# Editing a minibinder against a Vibrio HPt domain protein

The target is an HPt domain-containing protein from an unclassified Vibrio.

Target sequence: MKANLVTDKKEHLEDMLLAVEEPILDIDNILDSLSGDEAAVRFLLELFIHDHSGDGEKFRQLMNNDDRERAQRLVHSLRGVSGNLGAMVLYSVSSDIEHLMKQDIEVPKALIAKLSNELKRTVDFAQQVLNLEKMR

Starting binder: EDELERLYRLMRRKKFDDESLEERLEELLQRIERKGPGNPKNQRLIDLILALLGDADFFDEEEFDE

Predicted structure:
């Protein structure tokens, strides 16, 4: 649905509640694996946002155009990106979509929407982390 | 080492429209090169950058008709 000021406020609150229950993106794990190098982690998050924030819309466009090969490659790469960053909800949705596509099963529109929503949640969280003076 | 070469190749192919990101990537790669990719931190950083860059190259090129 179209984003508007009322929808943005509701979605923002829901994202905050979900972040409290489960991490959308496992920043502590990334930091630990890079020996606490916050500058490197900031770069990775900025690159993620720059290169991947549009992938939900790109996936939708590719599926609408029946370009299943490129759509499958996109979701495969989102699975890899999310798995490496520790964005496990996005990873799960990407994996489910890729599985269906490999079986030539129709991907439900609701699941395509869920991919876009989870990517947006991950991007928004990454931006919130970038707005922090310290990540821990 | 082969992965670091792949990163430099991907960086050259990627059309950065953000000069700050390009400069920061170059600085990170130079740092990795000086200290060696055998360092576990640097290997992890390479892996993460490769994952992030590989998908961007796919969709920045005209490969829809191939």
């Amino acid at each position: 649905m179209k984003a508007n000021l009322v929808t943005d406020k509701k979605e923002h609150l829901e994202d905050m509640l979900l972040a409290v229950e489960e991490p959308i993106l496992d920043i502590d794990n990334i930091l630990d694996s890079l020996s606490g190098d916050e500058a490197a982690v900031r770069f990775l998050l900025e690159l993620f946002i720059h290169d991947h924030s549009g992938d939900g819309e790109k996936f939708r466009q590719l599926m609408n155009n029946d370009d299943r090969e490129r759509a499958q490659r996109l979701v495969h790469s989102l699975r890899g990106v999310s798995g490496n960053l520790g964005a496990m909800v996005l990873y799960s949705v990407s994996s489910d979509i890729e599985h269906l596509m490999k079986q030539d099963i129709e991907v439900p529109k609701a699941l395509i929407a869920k991919l876009s929503n989870e990517l947006k949640r991950t991007v928004d969280f990454a931006q919130q982390v970038l707005n922090l003076e310290k990540m821990r | 080492e082969d992965e670091l070469e792949r990163l430099y190749r991907l960086m050259r192919r990627k059309k950065f429209d953000d000069e700050s990101l390009e400069e920061r990537l170059e600085e990170l790669l130079q740092r990795i090169e000086r200290k060696g990719p055998g360092n576990p931190k640097n290997q992890r950083l390479i892996d993460l950058i490769l994952a992030l860059l590989g998908d961007a190259d796919f969709f920045d090129e005209e490969e829809f008709d191939e």

Every structure and every effect on binding described here is computed, not measured.

## The patch around target Leu47 and Asn84

Round 1 changes binder Ile46 to Met and Leu53 to Val, which probably leaves the binder holding the target more tightly. Position 46 has no lasting target contact either way, while Val53 sits against target Leu47 just as leucine does. The shorter side chain may fit better, but the contacts don't explain the gain. Both edits carry forward as the current lead.

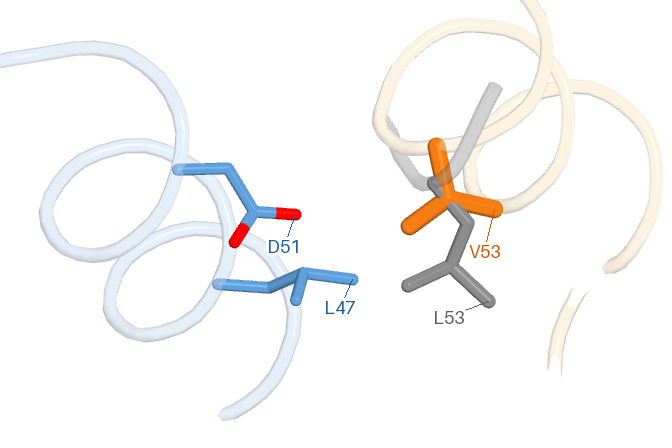
Binder Leu53 to Val, with the old side chain gray, the new one orange, and target Leu47 and Asp51 blue. The close-ups each come from a single predicted structure, whose polar contacts are dashed; the description keeps to bonds found in a majority of the models.

Round 2 makes Arg24 to Lys, Leu52 to Ile and Phe59 to Leu, and predicted binding improves on the current lead. Lys24 preserves the packing against target Phe43 and the salt bridge to target Glu46. Ile52 keeps target Leu44, Leu47 and Phe48 and a backbone hydrogen bond to target His52, trading target Val81 for Leu85. Where Phe59 only grazes target Arg70 and Arg73, Leu59 settles against target Arg73 and Leu74.

Elsewhere, binder Asp17 gains a backbone hydrogen bond to target His50, binder Leu21 reaches target Leu47, and binder Arg31 loses its salt bridge to target Asp37. Better hydrophobic fit is plausible, though no single edit can take the credit. All three join the current lead.

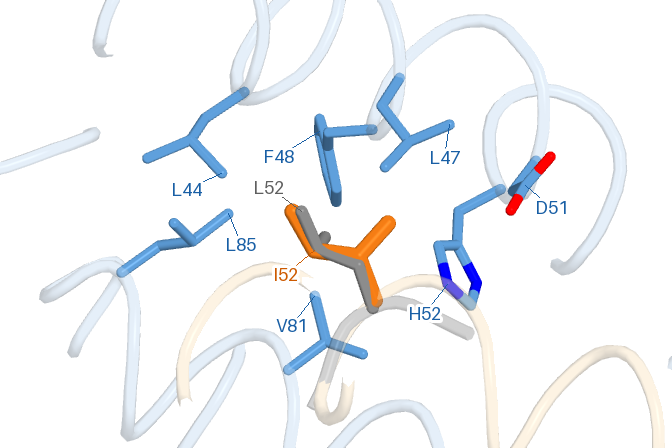
Binder Leu52 to Ile among target Leu44, Leu47, Phe48, His52, Val81 and Leu85.

In round 3, Leu48 to Ile, Ala51 to Ser and Glu66 to Asn are predicted to make the binder neither more nor less potent. Ile48 keeps target Leu44 but lets go of target Asn84. Ser51 replaces alanine's packing on that asparagine with a hydrogen bond and touches target Val81, while position 66 stays off the interface. Gains and losses may cancel, and the current lead stands.

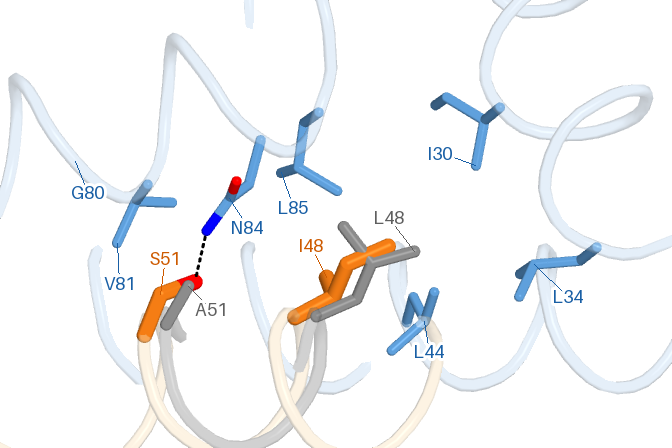
Binder Leu48 to Ile and Ala51 to Ser near target Leu44, Val81 and Asn84.

## The target helix from Phe43 to His50

Round 4 tries Asp18 to Phe, Leu21 to Phe and Asp57 to Glu. The modelled hold is far looser. In the binder's loop, Asp18 hardly reaches target His50, whereas Phe18 spreads over target Phe43, Glu46, Leu47 and His50. That is the surface Leu21 covers from binder helix 2, and Phe21 retains only target Phe43. Position 57 stays out of contact. The rings may be competing for one patch, and the edits are dropped.

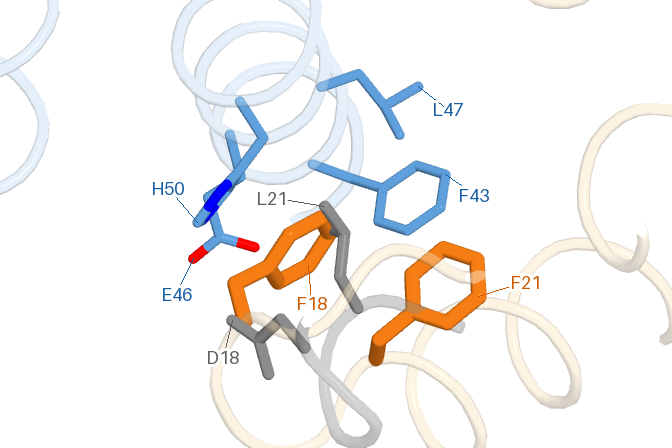
Binder Leu21 to Phe and Asp18 to Phe with target Phe43, Glu46, Leu47 and His50.

Round 5, Phe16 to Leu and Ile49 to Arg, probably leaves binding much weaker and is discarded. No reliable bound structure emerges, so only the old contacts can guide us. Phe16 skims target Leu47 and His50 from the loop, and Ile49 meets target Phe43 from binder helix 3. The likelier problem is a long, charged arginine in that greasy spot.

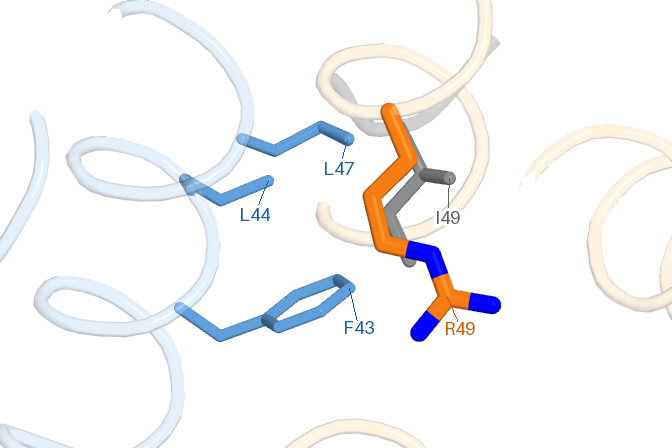
Binder Ile49 to Arg beside target Phe43, Leu44 and Leu47.

Round 6 pairs Leu21 to Phe with Lys41 to Ala, and the prediction is weaker binding than the current lead. This time Phe21 keeps all of leucine's partners. Ala41 still touches target Leu34 but cannot make lysine's salt bridge to target Asp37, which binder Arg31 picks up. Either the bulkier ring or the missing charge could be responsible, and neither edit is kept.

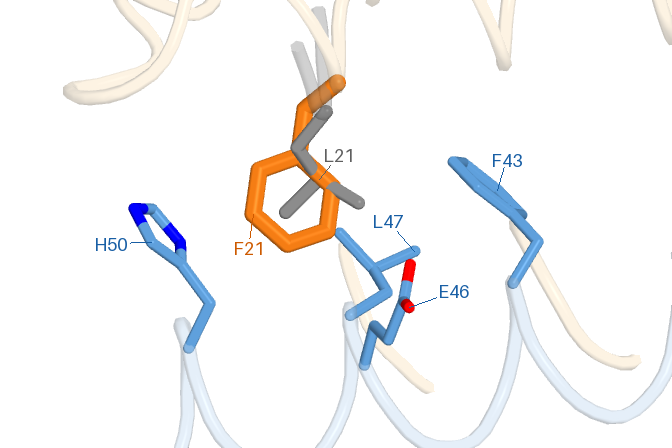
Binder Leu21 to Phe against target Phe43, Glu46, Leu47 and His50.

## Binder helix 3 and the loop near target His50

In round 7, Arg44 to Ala and Leu48 to Ile leave the binder's computed potency about the same. Ala44 keeps target Ser33 but gives up arginine's contact with target Leu34 and its hydrogen bonds to target Asn84. Ile48 again loses that asparagine too. These bonds seem to add little, perhaps because water satisfies the same groups about as well. The current lead stays.

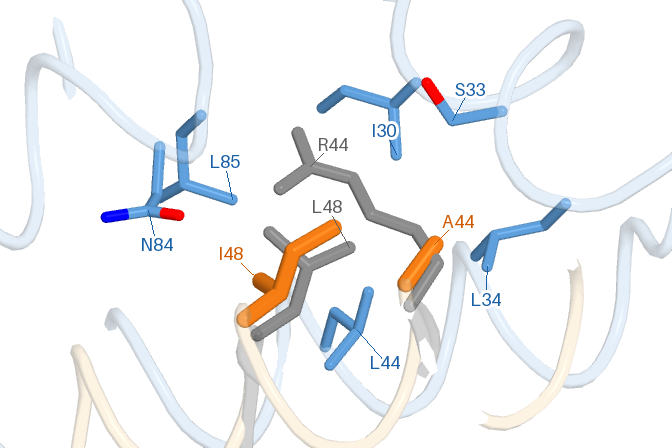
Binder Leu48 to Ile and Arg44 to Ala with target Ser33, Leu34, Leu44 and Asn84.

Round 8 brings Phe16 to Leu and Leu25 to Phe. The expected hold is neither tighter nor looser, and neither edit is adopted. Leu16 now rests on target His50, and Phe25 meets target Phe43 as leucine does. Binder Asp17 loses its backbone bond to target His50, as it also does in rounds 4 and 6, so that loss alone is unlikely to explain those setbacks. Tolerance of Leu16 also points to Arg49 as the trouble in round 5.

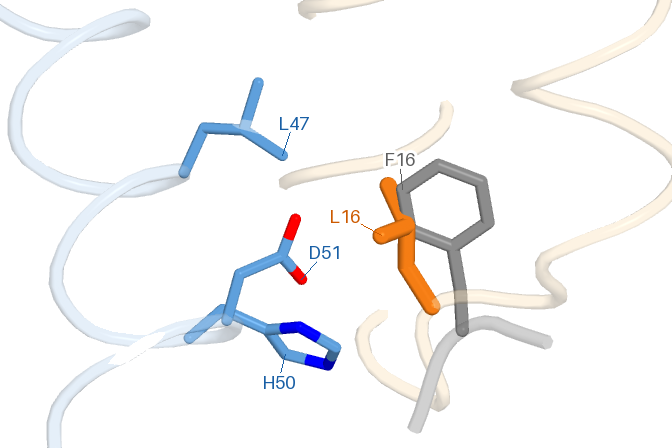
Binder Phe16 to Leu near target Leu47, His50 and Asp51.

Round 9, Ala51 to Gly and Ile52 to Val, probably leaves binding just as tight. Without alanine's methyl group, Gly51 only brushes target Val81 and Asn84. Val52 loses target Leu44 but keeps isoleucine's other contacts, backbone bond included. The site appears to accept a slightly smaller branched side chain, though the current lead is unchanged.

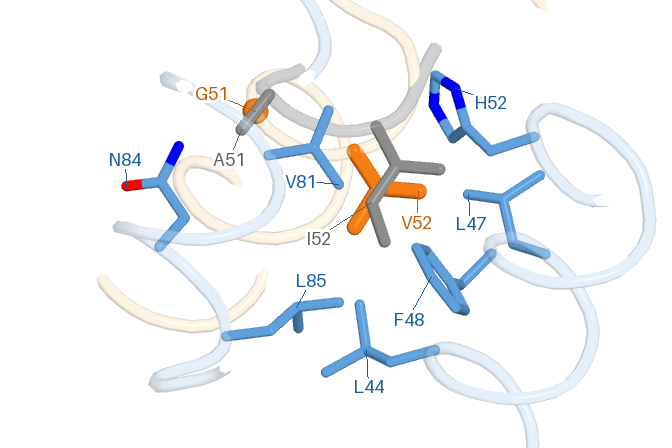
Binder Ile52 to Val and Ala51 to Gly with target Leu44, Leu47, Phe48, Asn84 and Leu85.

Round 10 makes Ile49 to Trp, Ile52 to Met and Glu61 to Tyr, and predicted binding falls far below the current lead. Trp49 extends from target Phe43 onto Leu47, Met52 adds target Val81, and position 61 stays clear. Meanwhile, binder Leu21 loses target Leu47 and binder Lys41 no longer packs against target Asp37. The larger side chains may gain contacts by displacing their neighbours. None is kept.

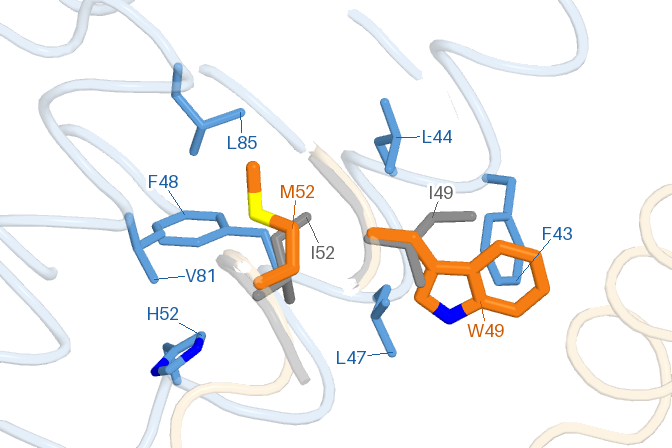
Binder Ile52 to Met and Ile49 to Trp among target Phe43, Leu44, Leu47, Phe48 and Val81.

In round 11, Asp17 to Tyr, Asp18 to Ser and Asp55 to Gln render the binder no more or less potent, as modelled. Tyr17 keeps the backbone bond to target His50 and adds packing there, while position 18 remains marginal. Gln55 drops aspartate's contact with target Ser77. None of these acidic side chains looks essential, and the current lead remains.

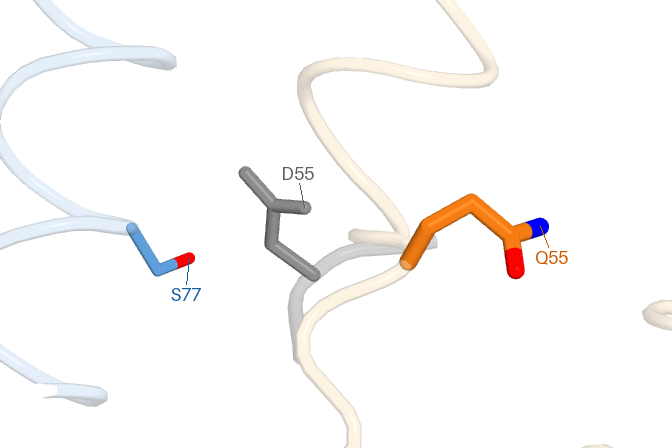
Binder Asp55 to Gln beside target Ser77.

Round 12 tries Lys14 to Arg, Leu45 to Pro and Asp55 to Leu. The predicted hold is much looser, with no trustworthy arrangement of the complex, and the set is dropped. In the current lead, Lys14 forms a salt bridge to target Asp51, Leu45 lies against target Leu34, Ala40 and Leu44, and binder Asp55 touches target Ser77. Proline is the natural suspect, since it removes the leucine and disrupts the backbone hydrogen bonding of a helix.

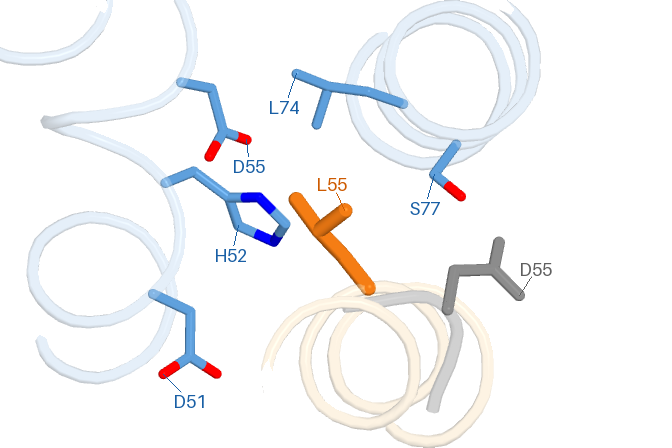
Binder Asp55 to Leu with target Asp51, His52, Leu74 and Ser77.

Round 13, Phe16 to Met, Ile52 to Trp and Glu61 to Gln, probably leaves binding far weaker. Position 16 remains peripheral and position 61 makes no stable contact. Trp52 adds target Val81 but forfeits the backbone bond to target His52. Binder Lys14 also loses its salt bridge, and binder Lys24 comes off target Phe43. The big ring may wedge the surfaces apart, and nothing carries forward.

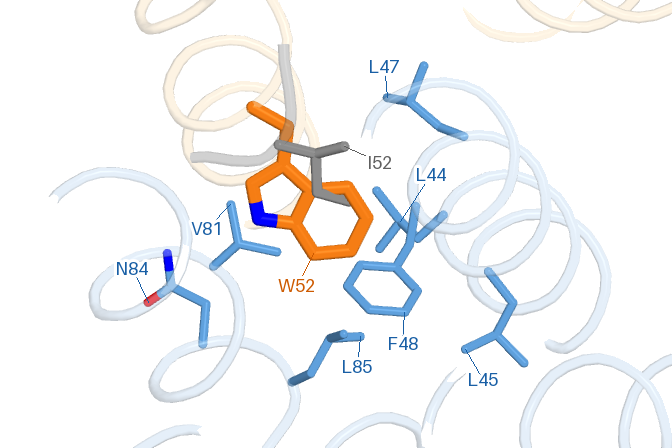
Binder Ile52 to Trp among target Leu44, Leu47, Phe48, Val81 and Leu85.

Round 14 makes Phe16 to Asn, Leu45 to Tyr and Ile52 to Val, and computed binding is greatly weakened, so the current lead stands. Asn16 loses even phenylalanine's faint contact. Tyr45 hydrogen-bonds to the backbone of target Ala40, but both it and Val52 lose target Leu44. Since Val52 is tolerated in round 9, suspicion falls on Tyr45, Asn16 or the combined retreat from that target leucine.

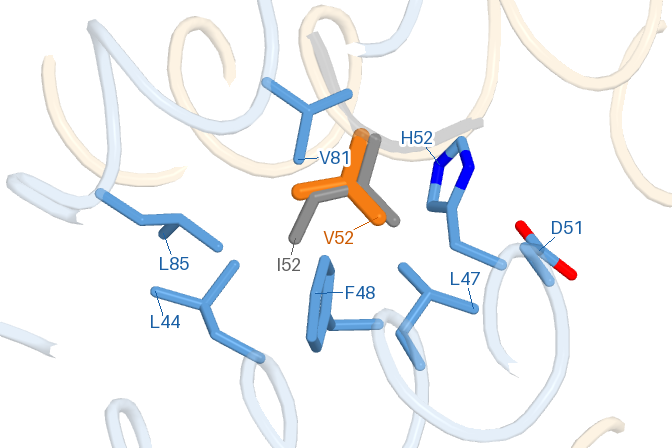
Binder Ile52 to Val with target Leu44, Leu47, Phe48, His52 and Leu85.

In round 15, Leu48 to Val and Ile49 to Met leave predicted potency about level and are not adopted. Val48 still meets target Leu44 and Asn84, and Met49 still meets target Phe43. Both positions seem content with other moderately sized hydrophobic residues.

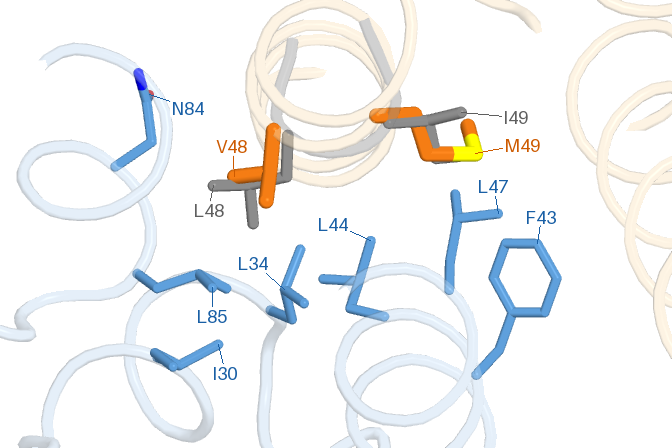
Binder Leu48 to Val and Ile49 to Met near target Phe43, Leu44, Leu47 and Asn84.

## Around target Asp37, Leu44 and Glu46

Round 16 brings Lys24 to Thr, Lys41 to Tyr and Asp55 to Leu. The expected hold is looser. Thr24 keeps target Phe43 but loses the salt bridge to target Glu46, and Tyr41 swaps the salt bridge to target Asp37 for a hydrogen bond. Leu55 reaches beyond target Ser77 to target His52 and Leu74, apparently too little to offset the lost charge pairing. The edits are set aside.

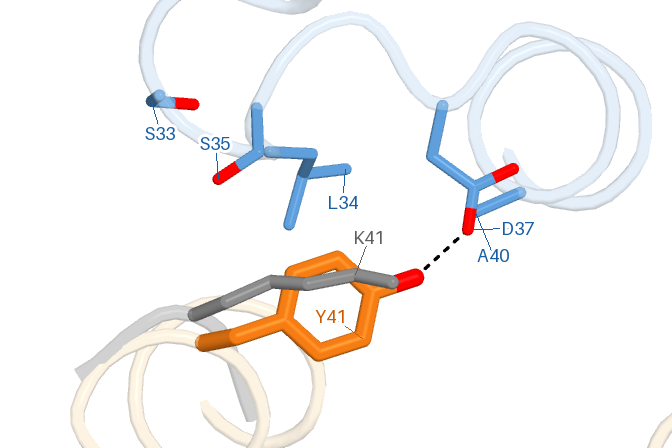
Binder Lys41 to Tyr beside target Ser33, Leu34, Ser35, Asp37 and Ala40.

Round 17, Lys24 to Asp, Leu28 to Ile and Leu48 to Asn, probably leaves binding much weaker and is not kept. There is no dependable complex to inspect. Asp24 could repel target Glu46, lysine's partner, and Asn48 would put a polar amide where leucine covers target Leu44. Ile28, replacing a leucine on target Phe43, looks milder, but the effects cannot be separated.

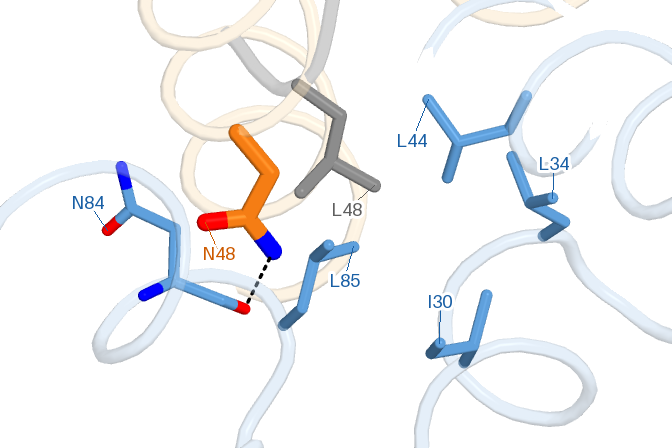
Binder Leu48 to Asn with target Ile30, Leu34, Leu44, Asn84 and Leu85.

## The whole interface

The best design overall is the one from round 2, carrying Arg24 to Lys, Ile46 to Met, Leu52 to Ile, Leu53 to Val and Phe59 to Leu. Its interface is confidently modelled, and it is predicted to bind more tightly than the start.

Final binder: EDELERLYRLMRRKKFDDESLEEKLEELLQRIERKGPGNPKNQRLMDLILAIVGDADFLDEEEFDE

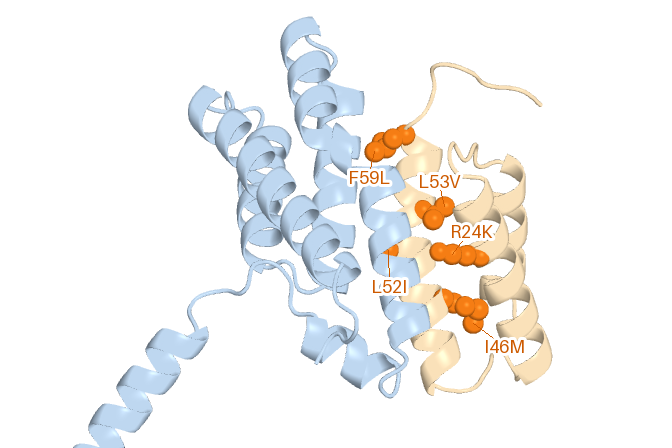
The final complex, with the target pale blue, the binder pale orange, and side chains that differ from the start as orange spheres.

The predictions favor a binder that covers target Phe43, Leu44, Leu47 and Phe48 with medium-sized hydrophobic side chains. On the binder, that means leucine at 21 and 45, isoleucine or valine at 52, and nonpolar residues at 25, 28, 48, 49 and 53, with Leu59 reaching target Arg73 and Leu74. Around that core, they favor keeping binder lysines at 14, 24 and 41 opposite target Asp51, Glu46 and Asp37, respectively. Binder positions 17, 44, 51 and 55 appear more forgiving.

Because the edits come in groups, the cautions are inferences. The predictions lean against large aromatics at binder positions 18, 21, 45, 49 and 52, charged or polar residues at 48 and 49, proline within helix 3, and removing or reversing the positive charges that face the target's acidic residues.